# Reading a nanobody interface with TusB

The target is TusB from Endozoicomonadaceae bacterium Pac_P3-11-1, and the binder is a nanobody of 121 residues, numbered sequentially rather than by an antibody scheme. Every structure and every effect on binding described here comes from computation, not experiment.

Target sequence: MNTLHIVNKPGSPLALCQRAILPDDGILFIEDGVYCIKENLDDMKNLTQEQSIYCLKTDCQARGIVTIHPHISVIDYDIFVTLSCQYDQVISWF

Starting design: QVQLVESGGGSVQAGGSLRLSCAASGVTDNIIIMGWFRQAPGKQREFVAAIVVVDGTTYYADSVKGRFTITRDNAKNTMYLQMDSLKPEDTAVYYCNALVRVSPRLWRNYWGQGTQVTVSS

The predicted pose of the binder on its target:
């Protein structure tokens, strides 16, 4: 069973997600959660290349985030919709 | 607590058309997205089309754009896939899928049993 984890802000939501995430899982940052993907990855130190890491393009653009790690996939809302159907389940960490 | 039943599969010559149906029953108020996936023998299951329940927005795999149309009848909780200009490459088992909100923080995907589509030259 693989899970798409959605994180909408830094702090406790990210911390709780990191405790639950497994190697074949994905993580998607939306809203203020996109601040987690800045060049400072200390908050994301437990994430590896084994997880797929995404962020929502519109949320990044709205917040002026232009420098994104090359391991992070910037996706549109259409890919978010199809991606949500490709995992067994989706968990929100809000 | 959502059950999905596909129908409308069958055999057709290349260039023909088929219409698949997926009837959803159970607690259908919590369905967020409905979609179609397909799996050909020896291949991985692949995305075909999806529809967002709340606003009707549709999404398609590149391989079917312009040939397939997904629609939904809200009153009947039934989703349709109109498949036109069918090619032998479209031969697969087609699965209906629904992404359902099962609790405040958890969405889960449910699947039908699949319906065979065969397109002959």
């Amino acid at each position: 069973m693989n899970t798409l984890h959605i994180v909408n802000k830094p702090g406790s939501p990210l911390a709780l997600c990191q405790r639950a995430i497994l190697p074949d899982d994905g993580i998607l940052f939306i809203e203020d959660g996109v601040y987690c993907i800045k060049e400072n990855l200390d908050d994301m130190k437990n994430l590896t290349q084994e997880q797929s890491i995404y962020c929502l393009k519109t949320d990044c653009q709205a917040r002026g985030i232009v420098t994104i790690h090359p391991h992070i996939s910037v996706i549109d809302y259409d890919i978010f919709v199809t991606l949500s159907c490709q995992y067994d389940q989706v968990i929100s960490w809000f | 607590q959502v059950q999905l039943v596909e129908s409308g599969g069958g055999s057709v010559q290349a260039g023909g058309s088929l219409r698949l149906s997926c009837a959803a029953s159970g607690v259908t108020d919590n369905i967020i997205i409905m979609g179609w996936f397909r799996q050909a023998p020896g291949k991985q299951r692949e995305f075909v089309a999806a529809i967002v329940v709340v606003d009707g927005t549709t999404y398609y795999a590149d391989s079917v754009k312009g040939r397939f149309t997904i629609t939904r009848d809200n009153a009947k909780n039934t989703m349709y896939l109109q498949m036109d200009s069918l090619k032998p490459e479209d031969t697969a088992v087609y699965y209906c899928n629904a992404l359902v909100r099962v609790s405040p923080r958890l969405w889960r995907n449910y699947w039908g049993q699949g319906t065979q589509v065969t397109v002959s030259s």

The starting design sits against the target's C-terminal end, where a helix leads through a short loop into a strand. On the target's helix, binder I33 (CDR1) meets V81 and C85, Y59 (CDR2) meets D78 and V81, framework F47 covers T82, and framework F37 lies against C85 and Q86.

CDR3 runs along the target's strand. Binder R105 and W107 pair their backbones with target S92 and V90, L106 rests against Q89 and I91, and R108 hydrogen-bonds to Q89. Binder N109 reaches the end of the helix and the loop, from target S84 to D88.

Each variant is made from the best design so far, called the template, and compared with it.

## 1. D55M

D55M in the binder's CDR2 is predicted to strengthen binding. Neither the aspartate nor the methionine makes a lasting contact with the target, so the contacts do not explain the gain. M55 joins the template.

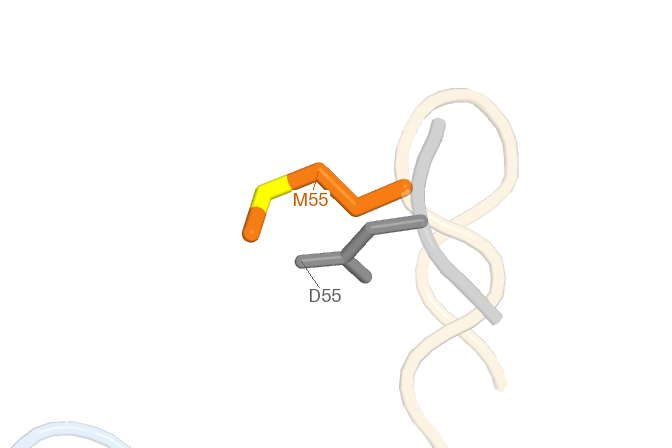
D55M, with no target residue near enough to draw; in the close-ups, old side chains are gray, new ones orange and target residues blue. Dashes in these pictures mark polar contacts in a single prediction; only those that persist from model to model count as bonds in the text.

## 2. R108T

The binder with R108T is a weaker predicted hit than the template. The long CDR3 arginine hydrogen-bonds to target Q89, whereas the short threonine only grazes D88 and Q89. The missing bond may account for the loss in this template, which keeps R108.

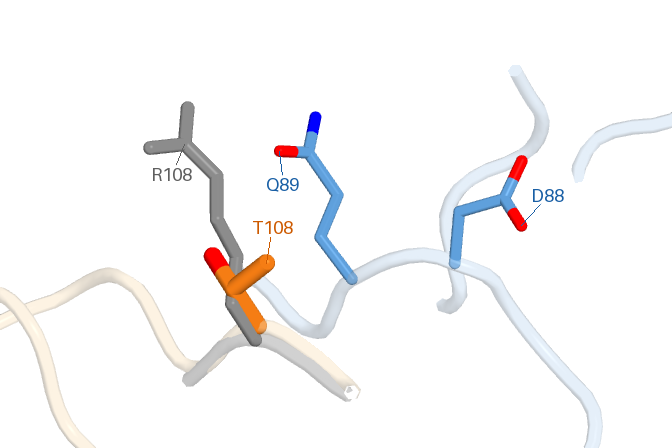
R108T beside target D88 and Q89.

## 3. V52M/N109M

V52M/N109M makes the binder far inferior to the template in predicted binding. Binder V52 lies against target V81, while M52 meets Y77 instead. M109 keeps the contact with target C85 and the backbone pairing with D88, but has no amide to hydrogen-bond to the backbone of S84 and Y87 as asparagine does.

Binder I33 also loses target C85, and F37 loses Q86. The fit along the helix seems disturbed, though neither change can be blamed alone. Both are discarded.

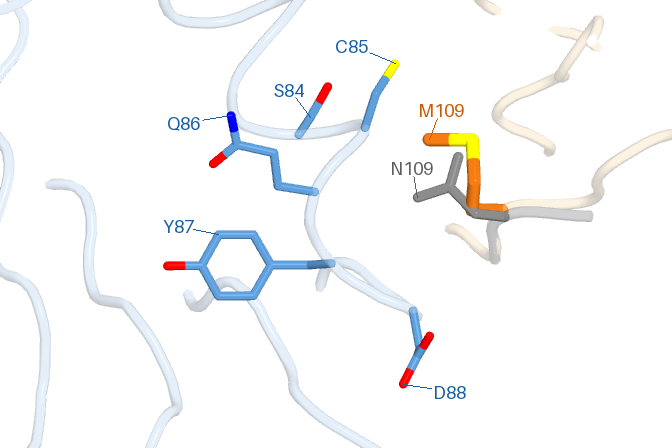
N109M beside target S84, C85, Y87 and D88.

## 4. L99Y

The L99Y change severely compromises predicted affinity. Binder L99, in CDR3, only brushes target S84 and V90, and with tyrosine the binder cannot be reliably placed on the target. There is probably too little room for an aromatic ring between the target's helix and strand. L99 stays.

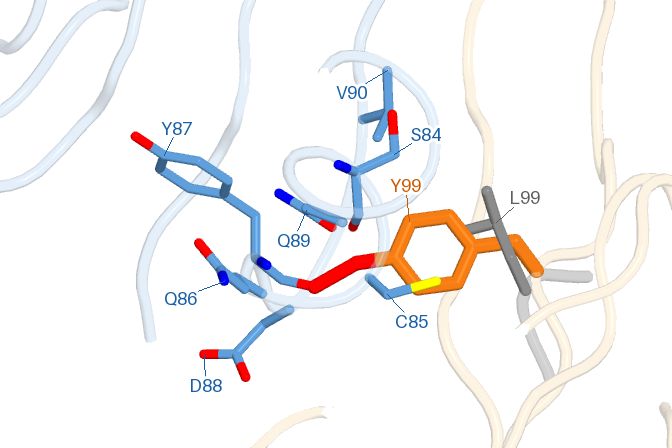
L99Y near target S84, C85 and V90.

## 5. I33F/R108Q

The computed verdict on I33F/R108Q is greatly reduced binding. In the template, binder I33 nestles against target V81 and C85, and R108 bonds to Q89; the variant has no dependable bound arrangement. Phenylalanine may crowd the helix, but its effect cannot be separated from that of the glutamine. Neither is kept.

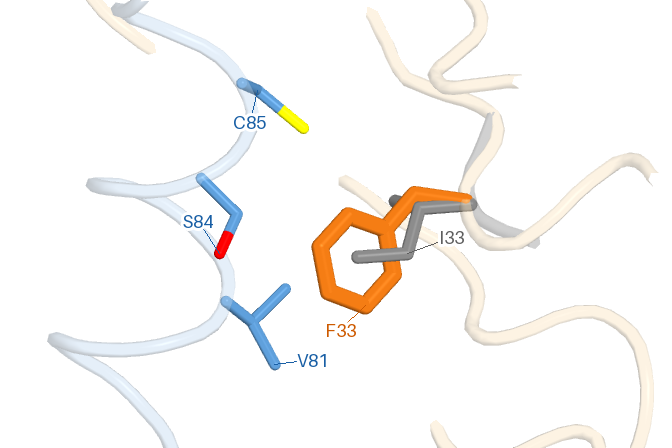
I33F near target V81, S84 and C85, with the variant laid onto the template's pose.

## 6. N109H

N109H in the binder is predicted to weaken binding sharply, and no convincing complex emerges. Asparagine's compact amide hydrogen-bonds to the backbone of target S84 and Y87, where the helix ends. Histidine can form hydrogen bonds too, but its larger ring presumably cannot match that geometry, a reading that also fits the earlier methionine. N109 remains.

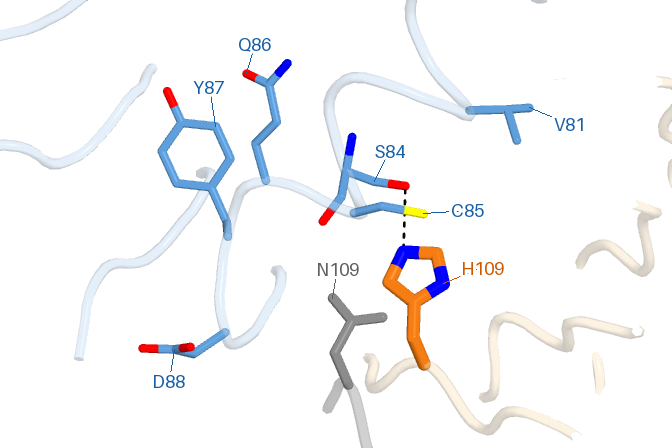
N109H beside target S84, C85, Y87 and D88.

## 7. P104E/W107Y

The binder with P104E/W107Y is a stronger predicted hit than the template. Like the tryptophan, binder Y107 lies against target V90 and pairs with its backbone, so the smaller ring appears sufficient. Position 104 merely skims target S92 as either proline or glutamate.

These similar contacts do not explain the gain, and neither change can take the credit alone. Both enter the template.

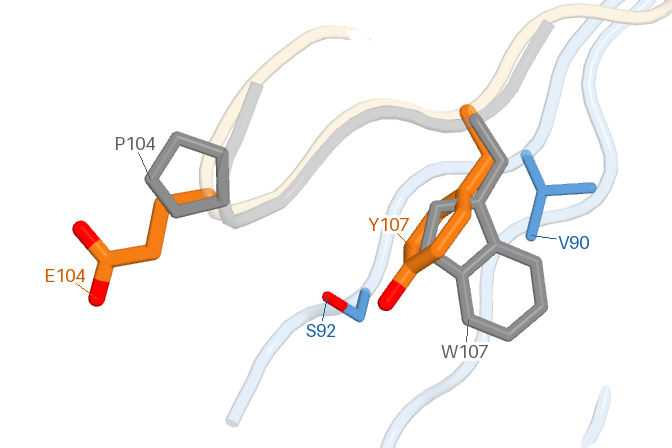
W107Y and P104E beside target V90 and S92.

## 8. R105L

R105L leaves the binder far inferior to the template in modelled binding. Here the arginine pairs with target S92 backbone to backbone, bonds through its own backbone to the serine side chain, and bonds through its side chain to the serine backbone. Leucine retains only the backbone pairing. The long, polar side chain probably helps secure this end of CDR3, and R105 is retained.

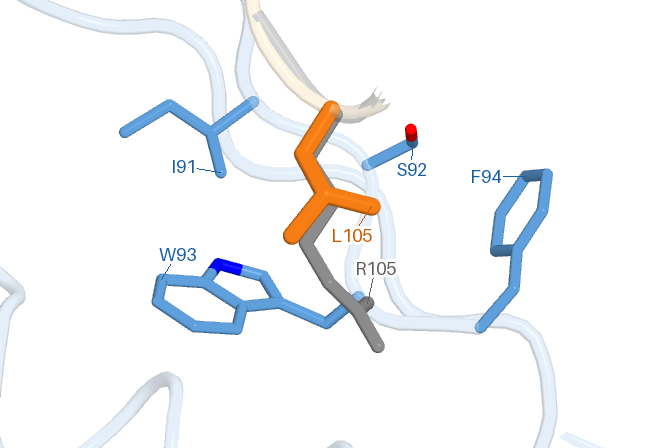
R105L near target I91, S92, W93 and F94.

## 9. I33T/Y107L

Together, I33T/Y107L heavily compromise predicted affinity, leaving the binder without a reliable position. Threonine offers target V81 and C85 less nonpolar surface than isoleucine, and leucine removes the ring that lies over target V90. Either could loosen the interface, but their effects are not separated. Both are dropped.

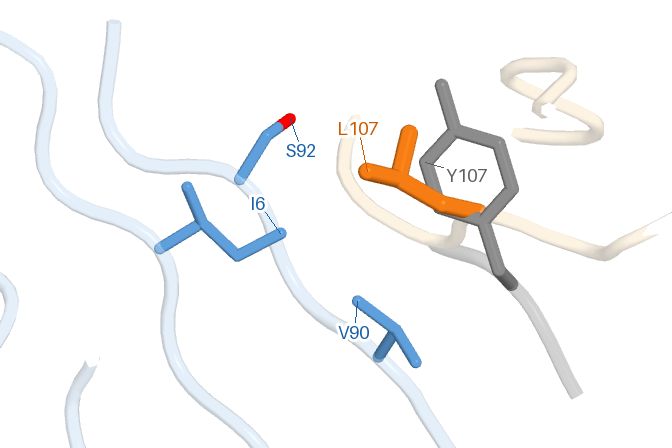
Y107L near target I6, V90 and S92.

## 10. V54R

For V54R, the computed verdict is essentially unchanged binding. Neither valine nor arginine at this CDR2 position holds a contact with the target, so the added charge seems to find no partner. The template keeps V54.

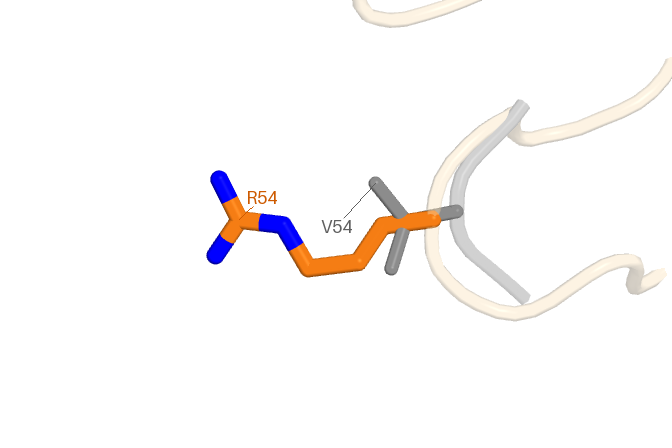
V54R, with no target residue close enough to be drawn.

## 11. Y59R/R105V

Y59R/R105V is predicted to weaken binding greatly, and yields no trustworthy placement. Binder Y59 lies against target D78 and V81. An arginine might in principle pair with that aspartate, but it arrives here with a valine that cannot make R105's side-chain bond to target S92. Since R105L is very costly alone, this result says little about R59. The template is unchanged.

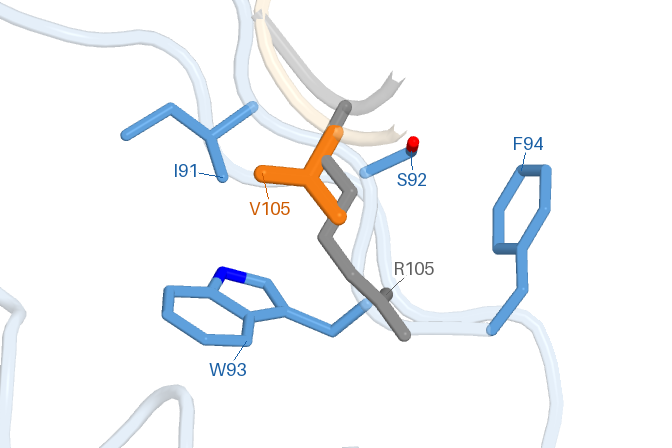
R105V near target I91, S92, W93 and F94.

## 12. Y59V

The binder with Y59V is predicted to be a stronger hit than the template. Valine meets the same target residues as tyrosine, D78 and V81. With no new partner to explain the gain, one inference is that a compact side chain sits more comfortably against the helix. V59 is carried forward.

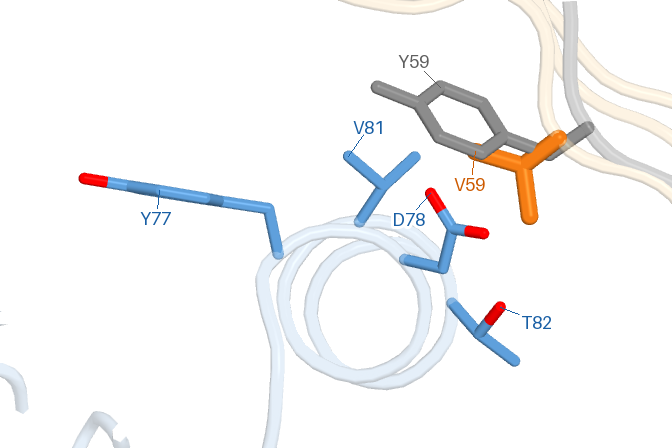
Y59V beside target Y77, D78, V81 and T82.

## 13. V59M

V59M makes the binder inferior to the template in predicted binding. Methionine also reaches target D78 and V81, so reaching them is not the whole story. Valine outperforms both the flexible chain and the aromatic ring, which suggests a preference for a short, branched group. V59 stays.

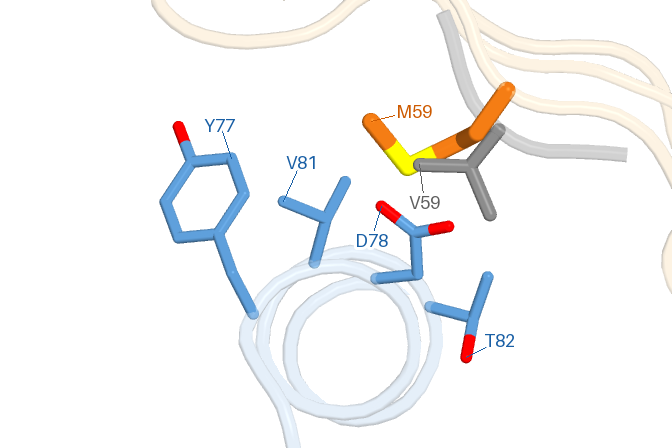
V59M beside target Y77, D78, V81 and T82.

## 14. V54R

The V54R change, now in a template carrying V59, largely spares predicted affinity. Again neither side chain settles against the target, consistent with a position outside the interface. V54 remains.

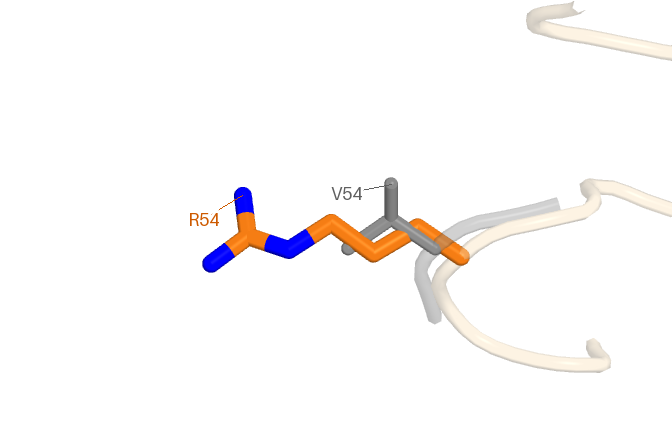
V54R, again with no target residue within drawing distance.

## 15. R108T

The computed verdict on R108T in the current template is little change in binding. As in variant 2, the hydrogen bond to target Q89 gives way to a glancing touch on D88 and Q89, yet this time there is no clear cost. The template has since acquired E104, Y107 and V59, so the bond's value may depend on its surroundings; the contacts do not show how. R108 is kept.

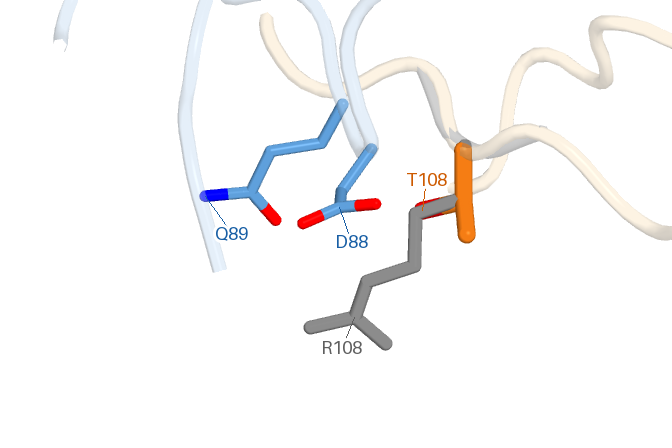
R108T near target D88 and Q89.

## 16. V52I

V52I in the binder's CDR2 is predicted to weaken binding. Isoleucine keeps valine's contact with target V81 and adds Y77, but its neighbors rearrange. Binder I33 trades target C85 for F80, F47 trades T82 for V81, A50 picks up V81, and F37 loses Q86.

The V52M/N109M variant also reaches Y77 while giving up the same contacts with C85 and Q86. A larger residue at 52 may therefore shift the binder along the helix into a poorer fit, despite the new contacts. V52 stays.

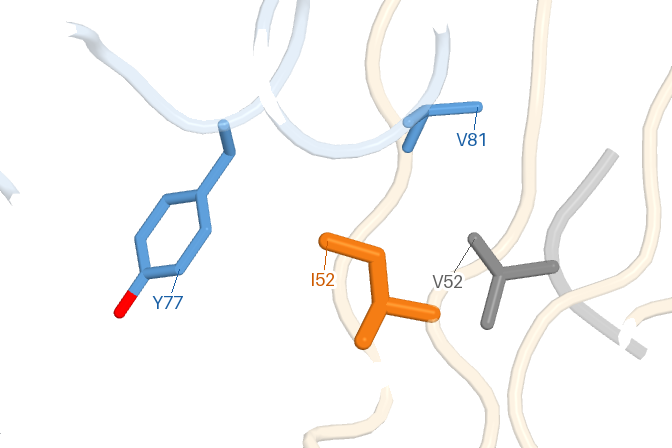
V52I beside target Y77 and V81.

## 17. R108L

The binder with R108L is a predicted hit comparable to the template. Leucine rests against target Q89 where arginine hydrogen-bonds to it. Taken with R108T in this same template, the result suggests that the bond is dispensable here. With no gain from the change, R108 remains.

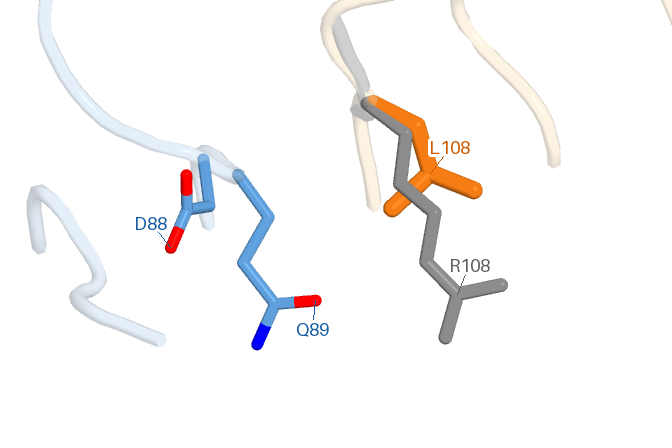
R108L beside target D88 and Q89.

## 18. L99Y

L99Y renders the binder far inferior to the current template in predicted binding. As in variant 4, leucine's light touch on target S84 and V90 is replaced by a complex that cannot be reliably modelled. The intervening changes apparently make no room for the ring, and L99 is kept.

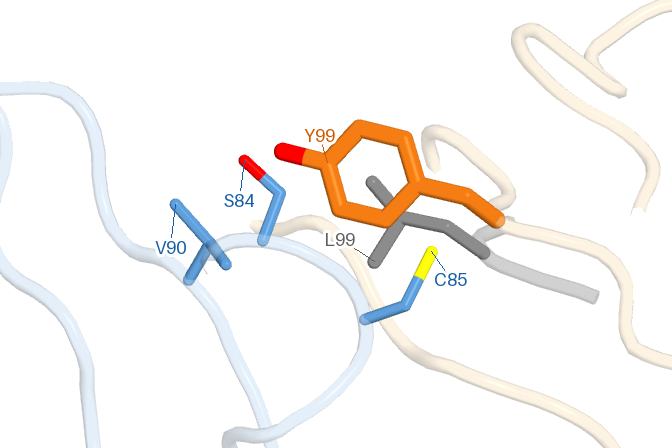
L99Y near target S84, C85 and V90.

## What this target wants from a binder

The best design is variant 12, which carries D55M/Y59V/P104E/W107Y. Its interface is modelled with confidence, and its predicted binding is far better than that of the starting design.

Final design: QVQLVESGGGSVQAGGSLRLSCAASGVTDNIIIMGWFRQAPGKQREFVAAIVVVMGTTVYADSVKGRFTITRDNAKNTMYLQMDSLKPEDTAVYYCNALVRVSERLYRNYWGQGTQVTVSS

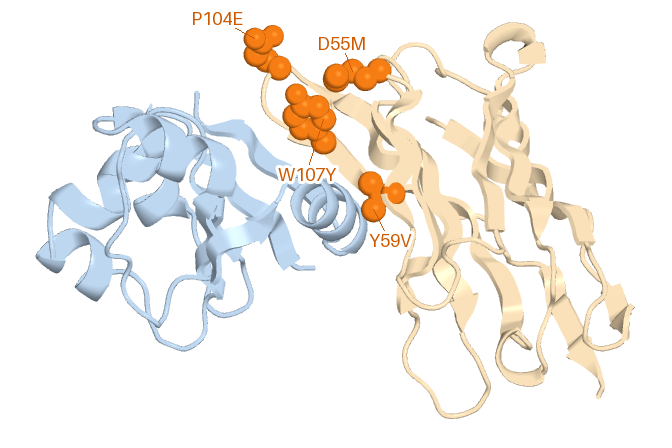
The final complex, with the target in pale blue, the binder in pale orange and the side chains that differ from the start as orange spheres.

Along the target's strand and loop, the predictions favor a CDR3 that pairs its backbone with S92, V90 and D88. Binder position 105 favors arginine, able to hydrogen-bond to target S92, and 109 favors asparagine's small amide against the backbone of S84 and Y87. Between them, L106 covers target Q89 and I91, and an aromatic residue at 107 covers V90, although the need for that ring is not tested alone. Position 108 accepts arginine, leucine or threonine in the final template.

On the target's helix, the predictions favor compact nonpolar side chains around V81, with valine at binder positions 52 and 59. Binder I33, F37 and F47 complete this surface over target V81, T82, C85 and Q86; I33 is replaced only alongside other changes, and the phenylalanines are never varied. Away from the close contacts, position 54 tolerates arginine, M55 is favored for reasons unseen, and E104 is supported only together with Y107.

The predictions argue against extra bulk at binder positions 52 and 59, tyrosine at 99, a nonpolar residue at 105, and replacing the asparagine at 109.